The target is a dATP/dGTP diphosphohydrolase N-terminal domain-containing protein from bacteria, possibly just one domain of it: MNIFYFYDCPVKSAEAQPDKMLVKMPLETAQMLCTAHRELDGDEYADKVGLYKRAYWNHPCTVWARASKGNYEWLYAHFLALGMEYAYRYKREHASITKLGKALEKKPDNIYDYNITLGDMPLTHPIISKWNRTPIAQCMPDQYKNEDPIKAYRDYCIHEKHYAKWEKGRDKPKWWVKVKEELDEAQAIDDYYMSIAEVL

The starting binder is a 120-residue nanobody: QVQLQESGGGLVQAGGSLRLSCAASGSLYLGYFMGWYRQAPGKQRELVAHSTSSGSTRYADSVKGRFTISRDNAKNTVYLQMNSLKPEDTAVYYCNAFVLTRSWKFYDYWGQGTQVTVSS

Modelled complex:
Amino acid sequence: MNIFYFYDCPVKSAEAQPDKMLVKMPLETAQMLCTAHRELDGDEYADKVGLYKRAYWNHPCTVWARASKGNYEWLYAHFLALGMEYAYRYKREHASITKLGKALEKKPDNIYDYNITLGDMPLTHPIISKWNRTPIAQCMPDQYKNEDPIKAYRDYCIHEKHYAKWEKGRDKPKWWVKVKEELDEAQAIDDYYMSIAEVL
Amino acid sequence: QVQLQESGGGLVQAGGSLRLSCAASGSLYLGYFMGWYRQAPGKQRELVAHSTSSGSTRYADSVKGRFTISRDNAKNTVYLQMNSLKPEDTAVYYCNAFVLTRSWKFYDYWGQGTQVTVSS
Repeated sequence: MNIFYFYDCPVKSAEAQPDKMLVKMPLETAQMLCTAHRELDGDEYADKVGLYKRAYWNHPCTVWARASKGNYEWLYAHFLALGMEYAYRYKREHASITKLGKALEKKPDNIYDYNITLGDMPLTHPIISKWNRTPIAQCMPDQYKNEDPIKAYRDYCIHEKHYAKWEKGRDKPKWWVKVKEELDEAQAIDDYYMSIAEVL
Repeated sequence: QVQLQESGGGLVQAGGSLRLSCAASGSLYLGYFMGWYRQAPGKQRELVAHSTSSGSTRYADSVKGRFTISRDNAKNTVYLQMNSLKPEDTAVYYCNAFVLTRSWKFYDYWGQGTQVTVSS
């Protein structure tokens, strides 16, 4: 369970997703948004409109999704972009979008809004971006965690998502590199010996 | 319903320039891809350029460096600046938009097409 924050832009982050990740990421993102509603407002509205059950409710990314109005809004934009990337690449609609796209546009009523003021006095704490967002949660192994969360998620993808491919109409992102560690060295040794074997 | 209105086609001398515009209107929620395809007589329709709502672009190899796509998300309008035009660029140019409608369905919409003719 992660929010793959490859860019500060939610749409660019979705465009950069490997093909196989688009199969599950719209569902997992919808689960985080649904859990935000259920945790903040209770189950009455969520059951009425058919939101998903709570999932991963204590996971740092799921907590981040409901930590502020801006976090929810960013994640909803990302959710829509993931669904559109899926529809583009797989030539079919993702069920999470068709079921919940409209219902999840409504933000939870009890979500914190750092832009709320008491009279003309703004509330301060924590550091607030101009889009009412807190820092993205880093949900990867500690070795990839970084003060720059974009670097953290890109490194996590580069080193751990070996299945990453862009073969369905989207080019790989410019920051993507295929890790060629010990396998490339082993292949080079094999290629050398095969070339010697062919000299007759 | 979503409607695409193209403008800016016409006749131009080789080496000249044209700017195409396409405005989307109607019940669209989000225009995800907007761009241009072209079809010359006897050929299949081919991608020229498209742009996402984030500003990411893609070009056909045959137009890279000569054509520039841009979009105005507030107006749901996409533009194609075509420079250094060649006779091979002669075709009907179609606006295309891949959109999420307000009924939460994904659709491809196509314009009526605008003729671009490049004389040698």

The site is mostly helical. The target's Leu80, Met84, Ala87 and Tyr88 offer a greasy surface to the binder's CDR1 and CDR3 loops, while CDR2 meets a polar region around the target's Glu15 and Arg170. Numbering runs sequentially along each chain rather than by an antibody scheme. All structures and binding effects here are computed, so experiments might show something different.

Would the binder lose grip on the target with Phe98Ile? Yes, its predicted grip loosens, so we keep the starting design. Phe98 in CDR3 rests against the target's Met84, Ala87 and Tyr88. The isoleucine design cannot be placed with confidence, perhaps because a shorter, branched side chain fails to span that patch.

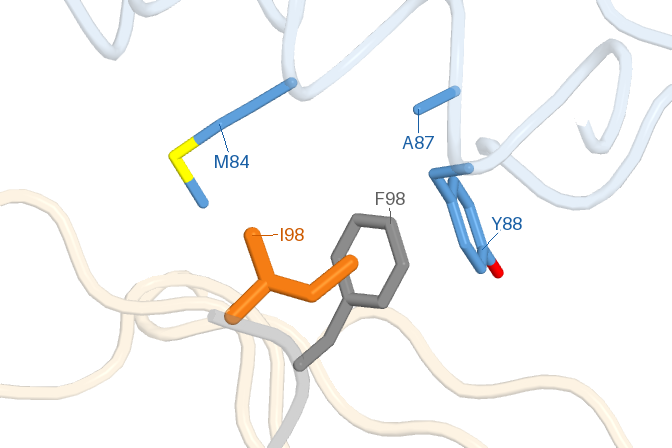
Phe98Ile, with the old side chain gray, the new one orange, and target residues Met84, Ala87 and Tyr88 blue. Dashes in these pictures mark polar contacts in a single prediction; the text goes by what most predictions agree on, which may be fewer bonds.

Does Arg58Lys leave binding better or worse? Better, by prediction, and this becomes the best design so far. Both side chains reach from CDR2 to hydrogen-bond with the backbone of the target's Gly169, so the contacts don't explain the gain.

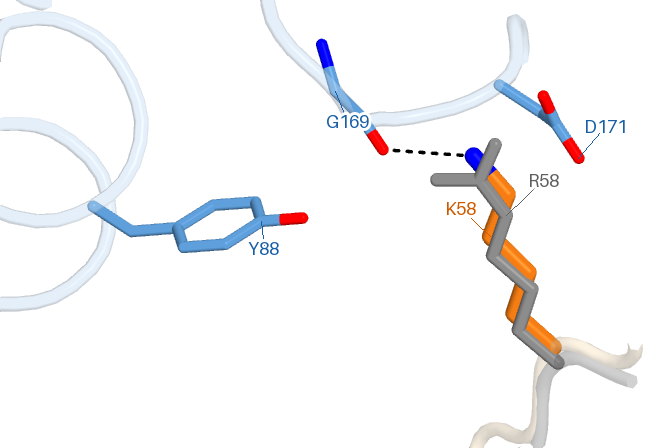
Arg58Lys beside the target's Tyr88, Gly169 and Asp171.

Is Tyr32Phe with Leu100Gly an improvement? No, it is a large predicted step backward, and we drop it. Both original residues touch the target's Met84, and Tyr32 also hydrogen-bonds to the target's Glu85. No reliable pose emerges for the new design. The missing hydroxyl, the missing leucine side chain or both could be responsible.

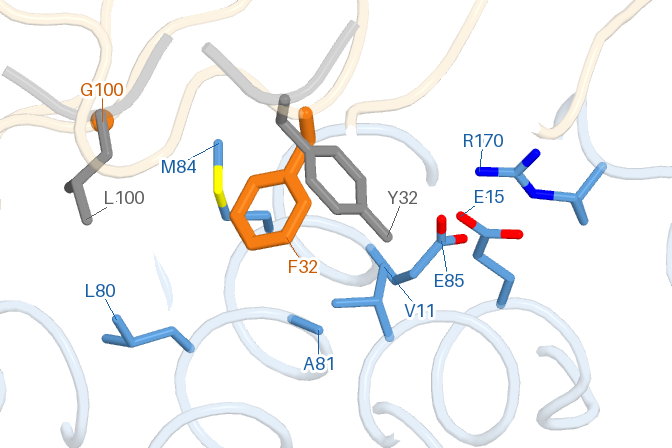
Tyr32Phe and Leu100Gly laid onto the earlier pose, near the target's Ala81, Met84 and Glu85.

What happens if we introduce Thr52Glu and Lys105Arg? Predicted binding increases, and both carry forward. Thr52 hydrogen-bonds to the target's Glu15, whereas Glu52 puts a like charge beside it but gains a salt bridge to the target's Arg170. The binder's Ser56 also loses its bond to Glu15. Arg105 keeps lysine's salt bridge to the target's Glu93 and adds packing there. Either replacement could account for the gain.

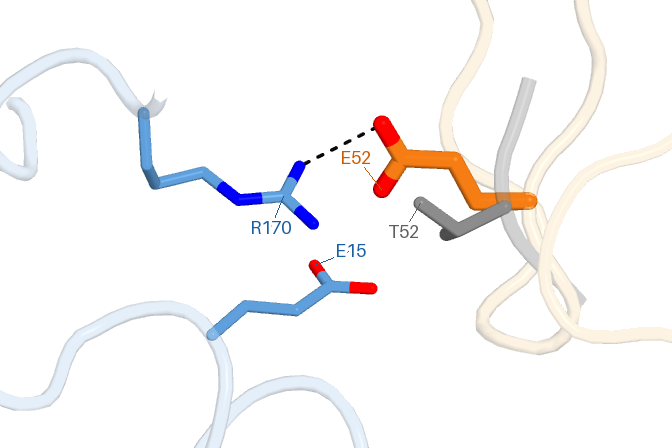
Thr52Glu with the target's Glu15 and Arg170.

Is Glu52Trp with Ser54Asn predicted to beat the best design so far? No, it falls far behind and is set aside. Glu52 pairs with the target's Arg170, while Ser54 nestles against the target's Val11 and Lys12 and bonds to Glu15. The new pose is uncertain, and larger side chains may crowd this corner.

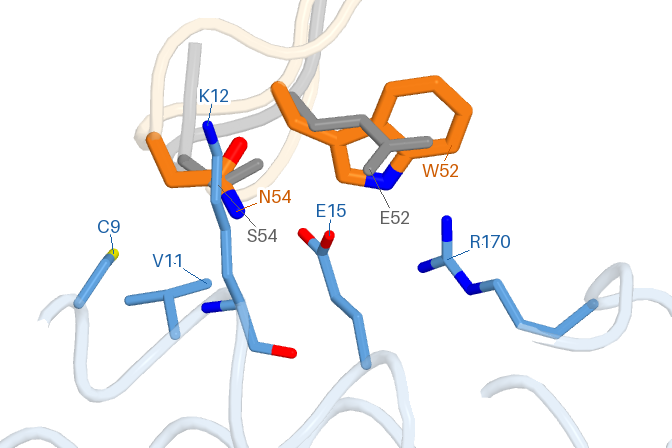
Glu52Trp and Ser54Asn laid onto the earlier pose, near the target's Val11, Lys12, Glu15 and Arg170.

Does combining Leu30Tyr, Phe33Tyr, Glu52Asn and Trp104Phe weaken binding? No, it strengthens modelled binding, and all four stay. Tyr30 settles against the target's Met84, which leucine only grazes, and Tyr33 adds a hydrogen bond to the target's Arg170. Asn52 gives up the salt bridge but turns the charge conflict with the target's Glu15 into a hydrogen bond, and the binder's Ser56 regains its own. Phe104, like tryptophan, lies on the target's Leu80, Gly101 and Lys102. This design alone cannot apportion the credit.

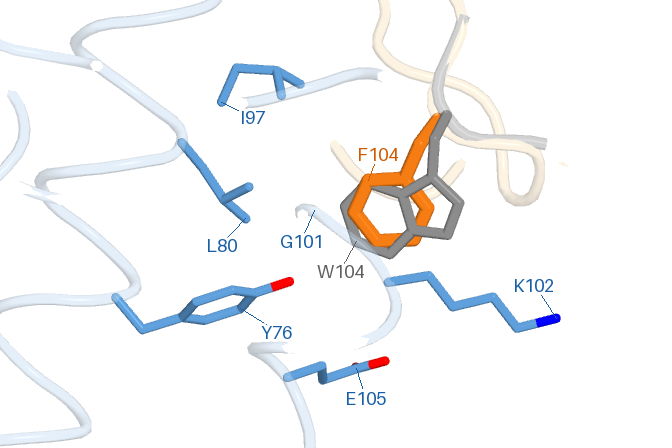
Trp104Phe with the target's Leu80, Gly101 and Lys102.

Would Phe104Tyr loosen the binder's grip? Yes, the predicted grip loosens greatly, so phenylalanine stays. The ring keeps its partners, and the hydroxyl adds hydrogen bonds to the target's Tyr76 and Glu105. However, the binder's Tyr29 and Tyr32 lose packing against the target's Glu105 and Ala81, respectively. The new bonds may not repay the cost of fitting a hydroxyl here and stripping away its water.

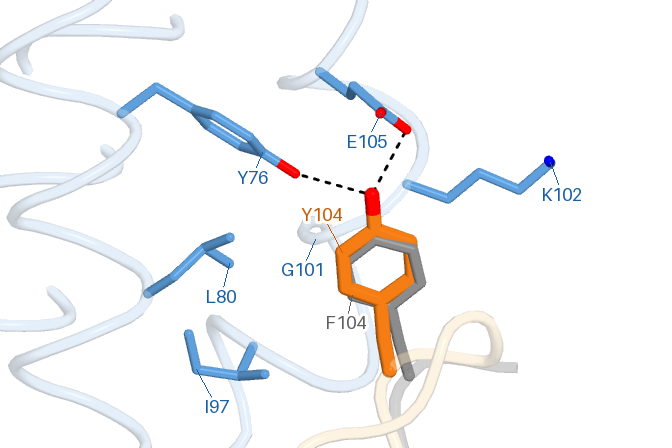
Phe104Tyr with the target's Tyr76, Leu80 and Glu105.

Is binding better or worse with Phe104Trp? Worse, in the prediction, and the replacement is dropped. Tryptophan touches the same target residues, and elsewhere the binder's Tyr33 and Lys58 even gain polar contacts. The smaller ring may simply fit better, which suggests that Trp104Phe contributed to the earlier combined gain.

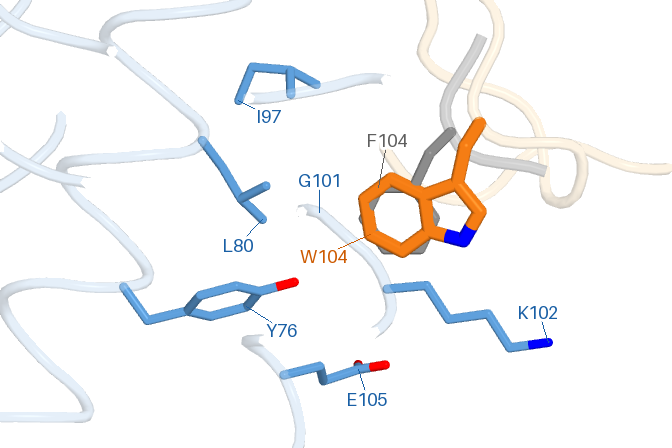
Phe104Trp near the target's Leu80, Gly101 and Lys102.

Does Phe104Gly improve on the best design so far? No, it is expected to bind far more weakly and is discarded. Glycine removes the ring that covers the target's Leu80, Gly101 and Lys102, and no dependable pose is found. Lost packing and a floppier CDR3 are both plausible causes.

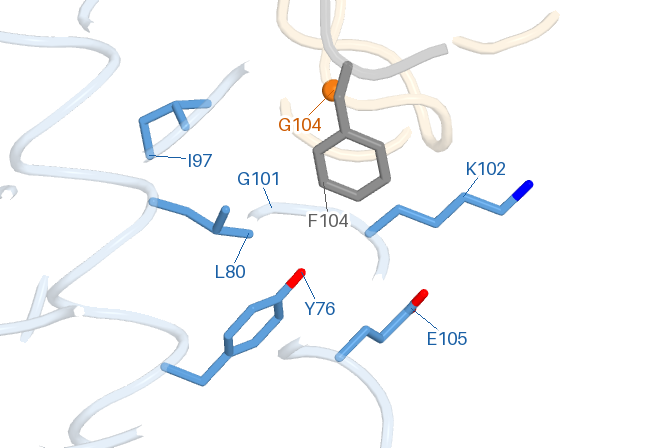
Phe104Gly laid onto the earlier pose, by the target's Leu80, Gly101 and Lys102.

What happens with Tyr30Ile, Asn52Thr, Phe98Met and Phe106Leu together? Computed binding decreases, and none is kept. Ile30 and Thr52 retain their predecessors' partners, but Met98 loses the target's Met84, and Leu106 loses the target's Gly83, Ala87 and Ile97. Thinner packing by CDR3 is a reasonable suspect, though other contacts shift too and no replacement is tested alone.

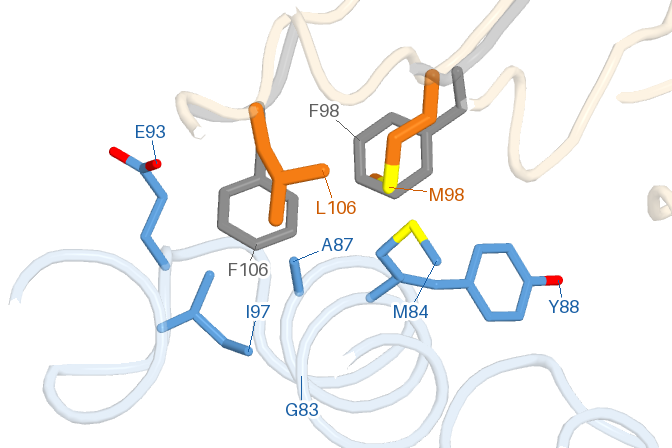
Phe98Met and Phe106Leu with the target's Gly83, Met84, Ala87, Tyr88 and Ile97.

Is Ser56Thr with Phe104Leu predicted to be an improvement? No, it is a big step backward, and we keep neither. Ser56 hydrogen-bonds to the target's Glu15, and Phe104 supplies a flat face against the target's Leu80. Without a trustworthy new pose, we cannot tell which interaction suffers.

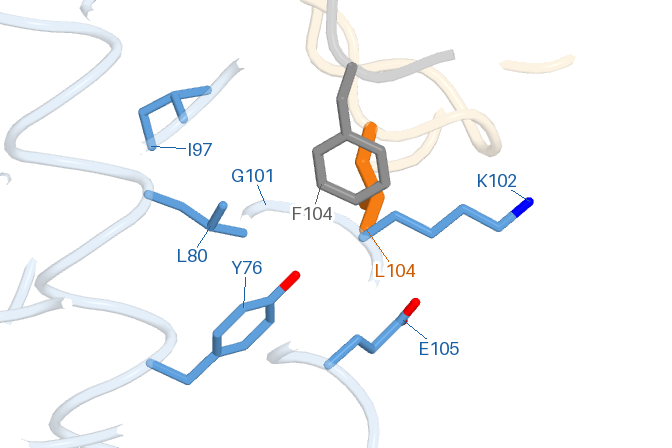
Phe104Leu near the target's Leu80, Gly101 and Lys102.

Does Tyr29Thr with Leu100Ile weaken binding? Yes, predicted binding drops sharply, so both are left behind. Tyr29 reaches the target's Leu80 and hydrogen-bonds to its Glu105, while Leu100 touches the target's Met84. Both new side chains branch close to the backbone and may fit poorly, but the pose is too uncertain to say.

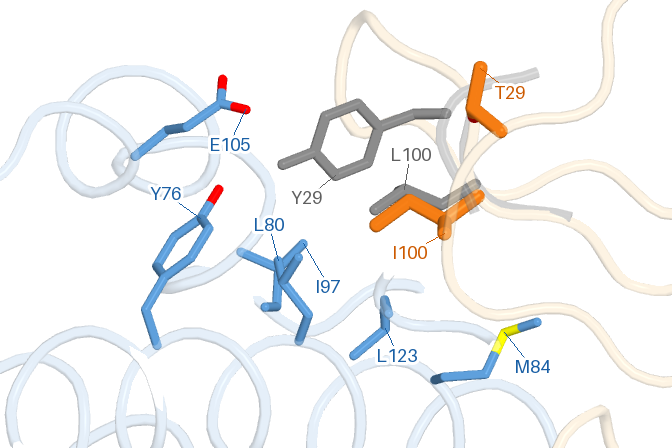
Tyr29Thr and Leu100Ile with the target's Leu80, Met84 and Glu105.

Would the binder lose grip with Tyr32Arg? No, its modelled grip tightens, giving a new best design so far. Tyr32 contacts the target's Ala81, Met84 and Glu85, yet Arg32 merely brushes Met84. Meanwhile, the binder's Tyr30 moves from Met84 to the target's Leu80 and Glu105, taking over the Glu105 hydrogen bond from the binder's Tyr29. The benefit may come from this rearrangement of CDR1.

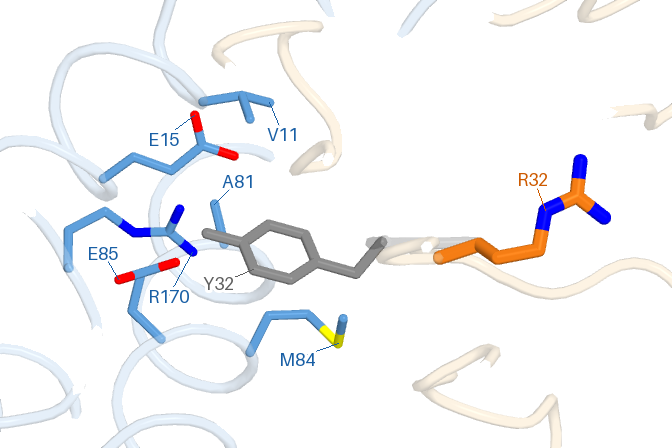
Tyr32Arg with the target's Ala81, Met84 and Glu85.

Do Tyr30Phe, Arg32Tyr, Tyr33Phe and Lys58Arg leave binding better or worse? Far worse, by prediction, and none carries forward. Without their hydroxyls, Phe30 and Phe33 lose hydrogen bonds to the target's Glu105 and Glu85, respectively, although Tyr32 recovers its old contacts. Arg58 trades the salt bridge that lysine now makes with the target's Asp171 for contact with Gly169. These lost polar links may matter, but their effects cannot be separated.

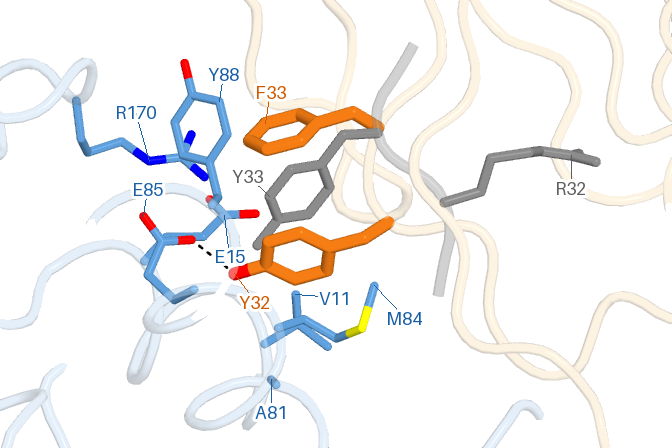
Arg32Tyr and Tyr33Phe with the target's Met84, Glu85, Tyr88 and Arg170.

Is Phe104Leu on its own an improvement? No, it is a large computed setback, and phenylalanine remains. Leucine still touches the target's Leu80, Gly101 and Lys102, but the binder's Tyr30, Tyr33 and Leu100 each lose some packing. Being greasy is apparently not enough here, and the ring's shape may help seat the neighboring loops.

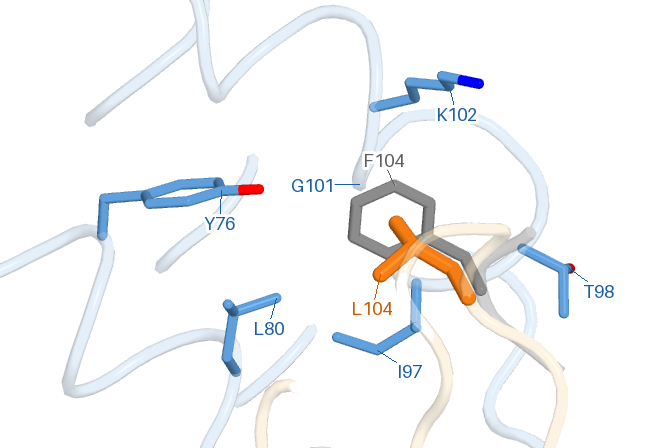
Phe104Leu with the target's Leu80, Ile97, Thr98, Gly101 and Lys102.

What does Tyr33Asn do to binding? Predicted binding decreases steeply, so tyrosine stays. Tyr33 lies against the target's Met84, Glu85 and Tyr88 and hydrogen-bonds to Glu85. Asparagine only skims these residues, suggesting that a polar group needs the ring's reach and bulk to be useful here.

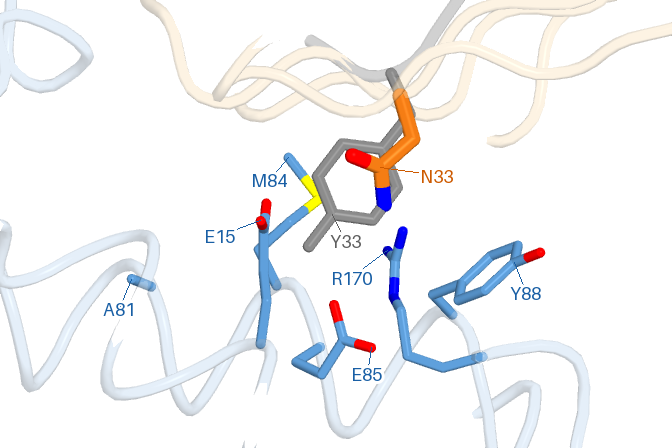
Tyr33Asn with the target's Met84, Glu85, Tyr88 and Arg170.

Is Asn52Gly predicted to improve on the best design so far? Yes, and it is kept. Asn52 hydrogen-bonds to the target's Glu15 and touches its Arg170, while glycine hardly meets either. In exchange, the binder's Ser56 bonds to Glu15, its Ser54 meets the target's Val11, and its Tyr33 bonds to the backbone of the target's Glu85. Removing the side chain may let these neighbors settle closer.

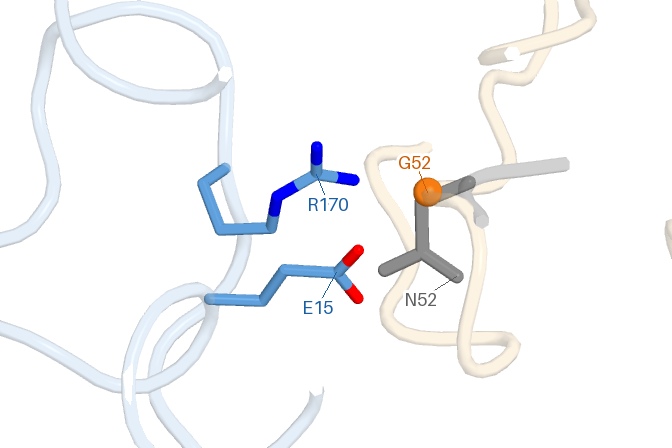
Asn52Gly with the target's Glu15 and Arg170.

Does Tyr33Phe with Phe106Tyr weaken binding? Yes, severely in the prediction, and both are dropped. Tyr33 bonds to the target's Glu85, and Phe106 sits among the target's Gly83, Met84, Ala87, Glu93 and Ile97. With the replacements the whole pose shifts, and neither position holds a stable contact. Removing one hydroxyl, adding the other or both could be to blame.

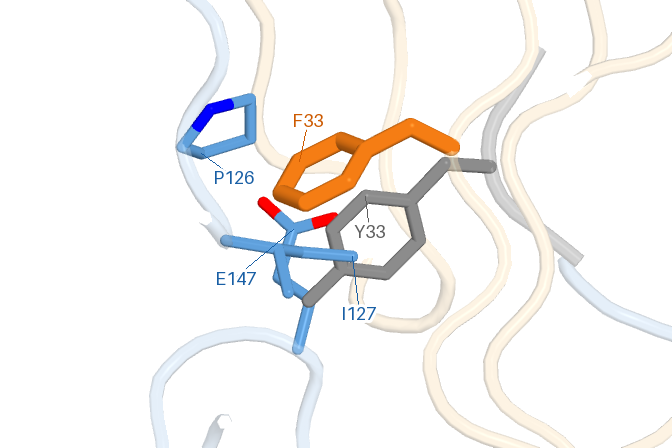
Tyr33Phe, with the old binder laid onto the new pose, near the target's Pro126, Ile127 and Glu147.

The best design overall carries Leu30Tyr, Tyr32Arg, Phe33Tyr, Thr52Gly, Arg58Lys, Trp104Phe and Lys105Arg. Its interface is modelled with confidence, and it is predicted to bind far better than the start: QVQLQESGGGLVQAGGSLRLSCAASGSLYYGRYMGWYRQAPGKQRELVAHSGSSGSTKYADSVKGRFTISRDNAKNTVYLQMNSLKPEDTAVYYCNAFVLTRSFRFYDYWGQGTQVTVSS

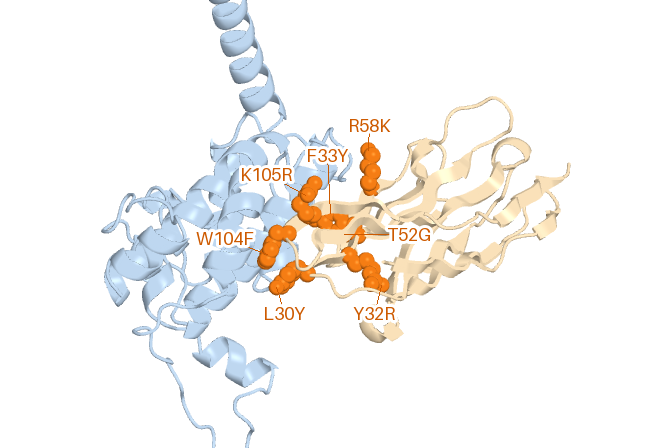
The final complex, with the target pale blue, the binder pale orange and side chains that differ from the start as orange spheres.

So what does this target want? The predictions favor a hydrophobic CDR3, with Phe98, Leu100, Phe104 and Phe106 covering the helical surface around the target's Leu80 and Met84. Binder position 104 is the clearest case: phenylalanine beats tryptophan and far outdoes tyrosine, leucine and glycine. Phenylalanine also beats isoleucine at 98, while the evidence at 100 and 106 comes only from combined replacements.

Around that core, the predictions favor partners for the target's acidic residues: the binder's Tyr30 for Glu105, Tyr33 for Glu85, Lys58 for Asp171, Arg105 for Glu93, and the CDR2 serines for Glu15. They also favor arginine at binder position 32 and glycine at 52, apparently for what these let their neighbors do. Avoid shrinking the binder's rings at 33, 98 and 104, and don't assume that an extra hydrogen bond means tighter predicted binding.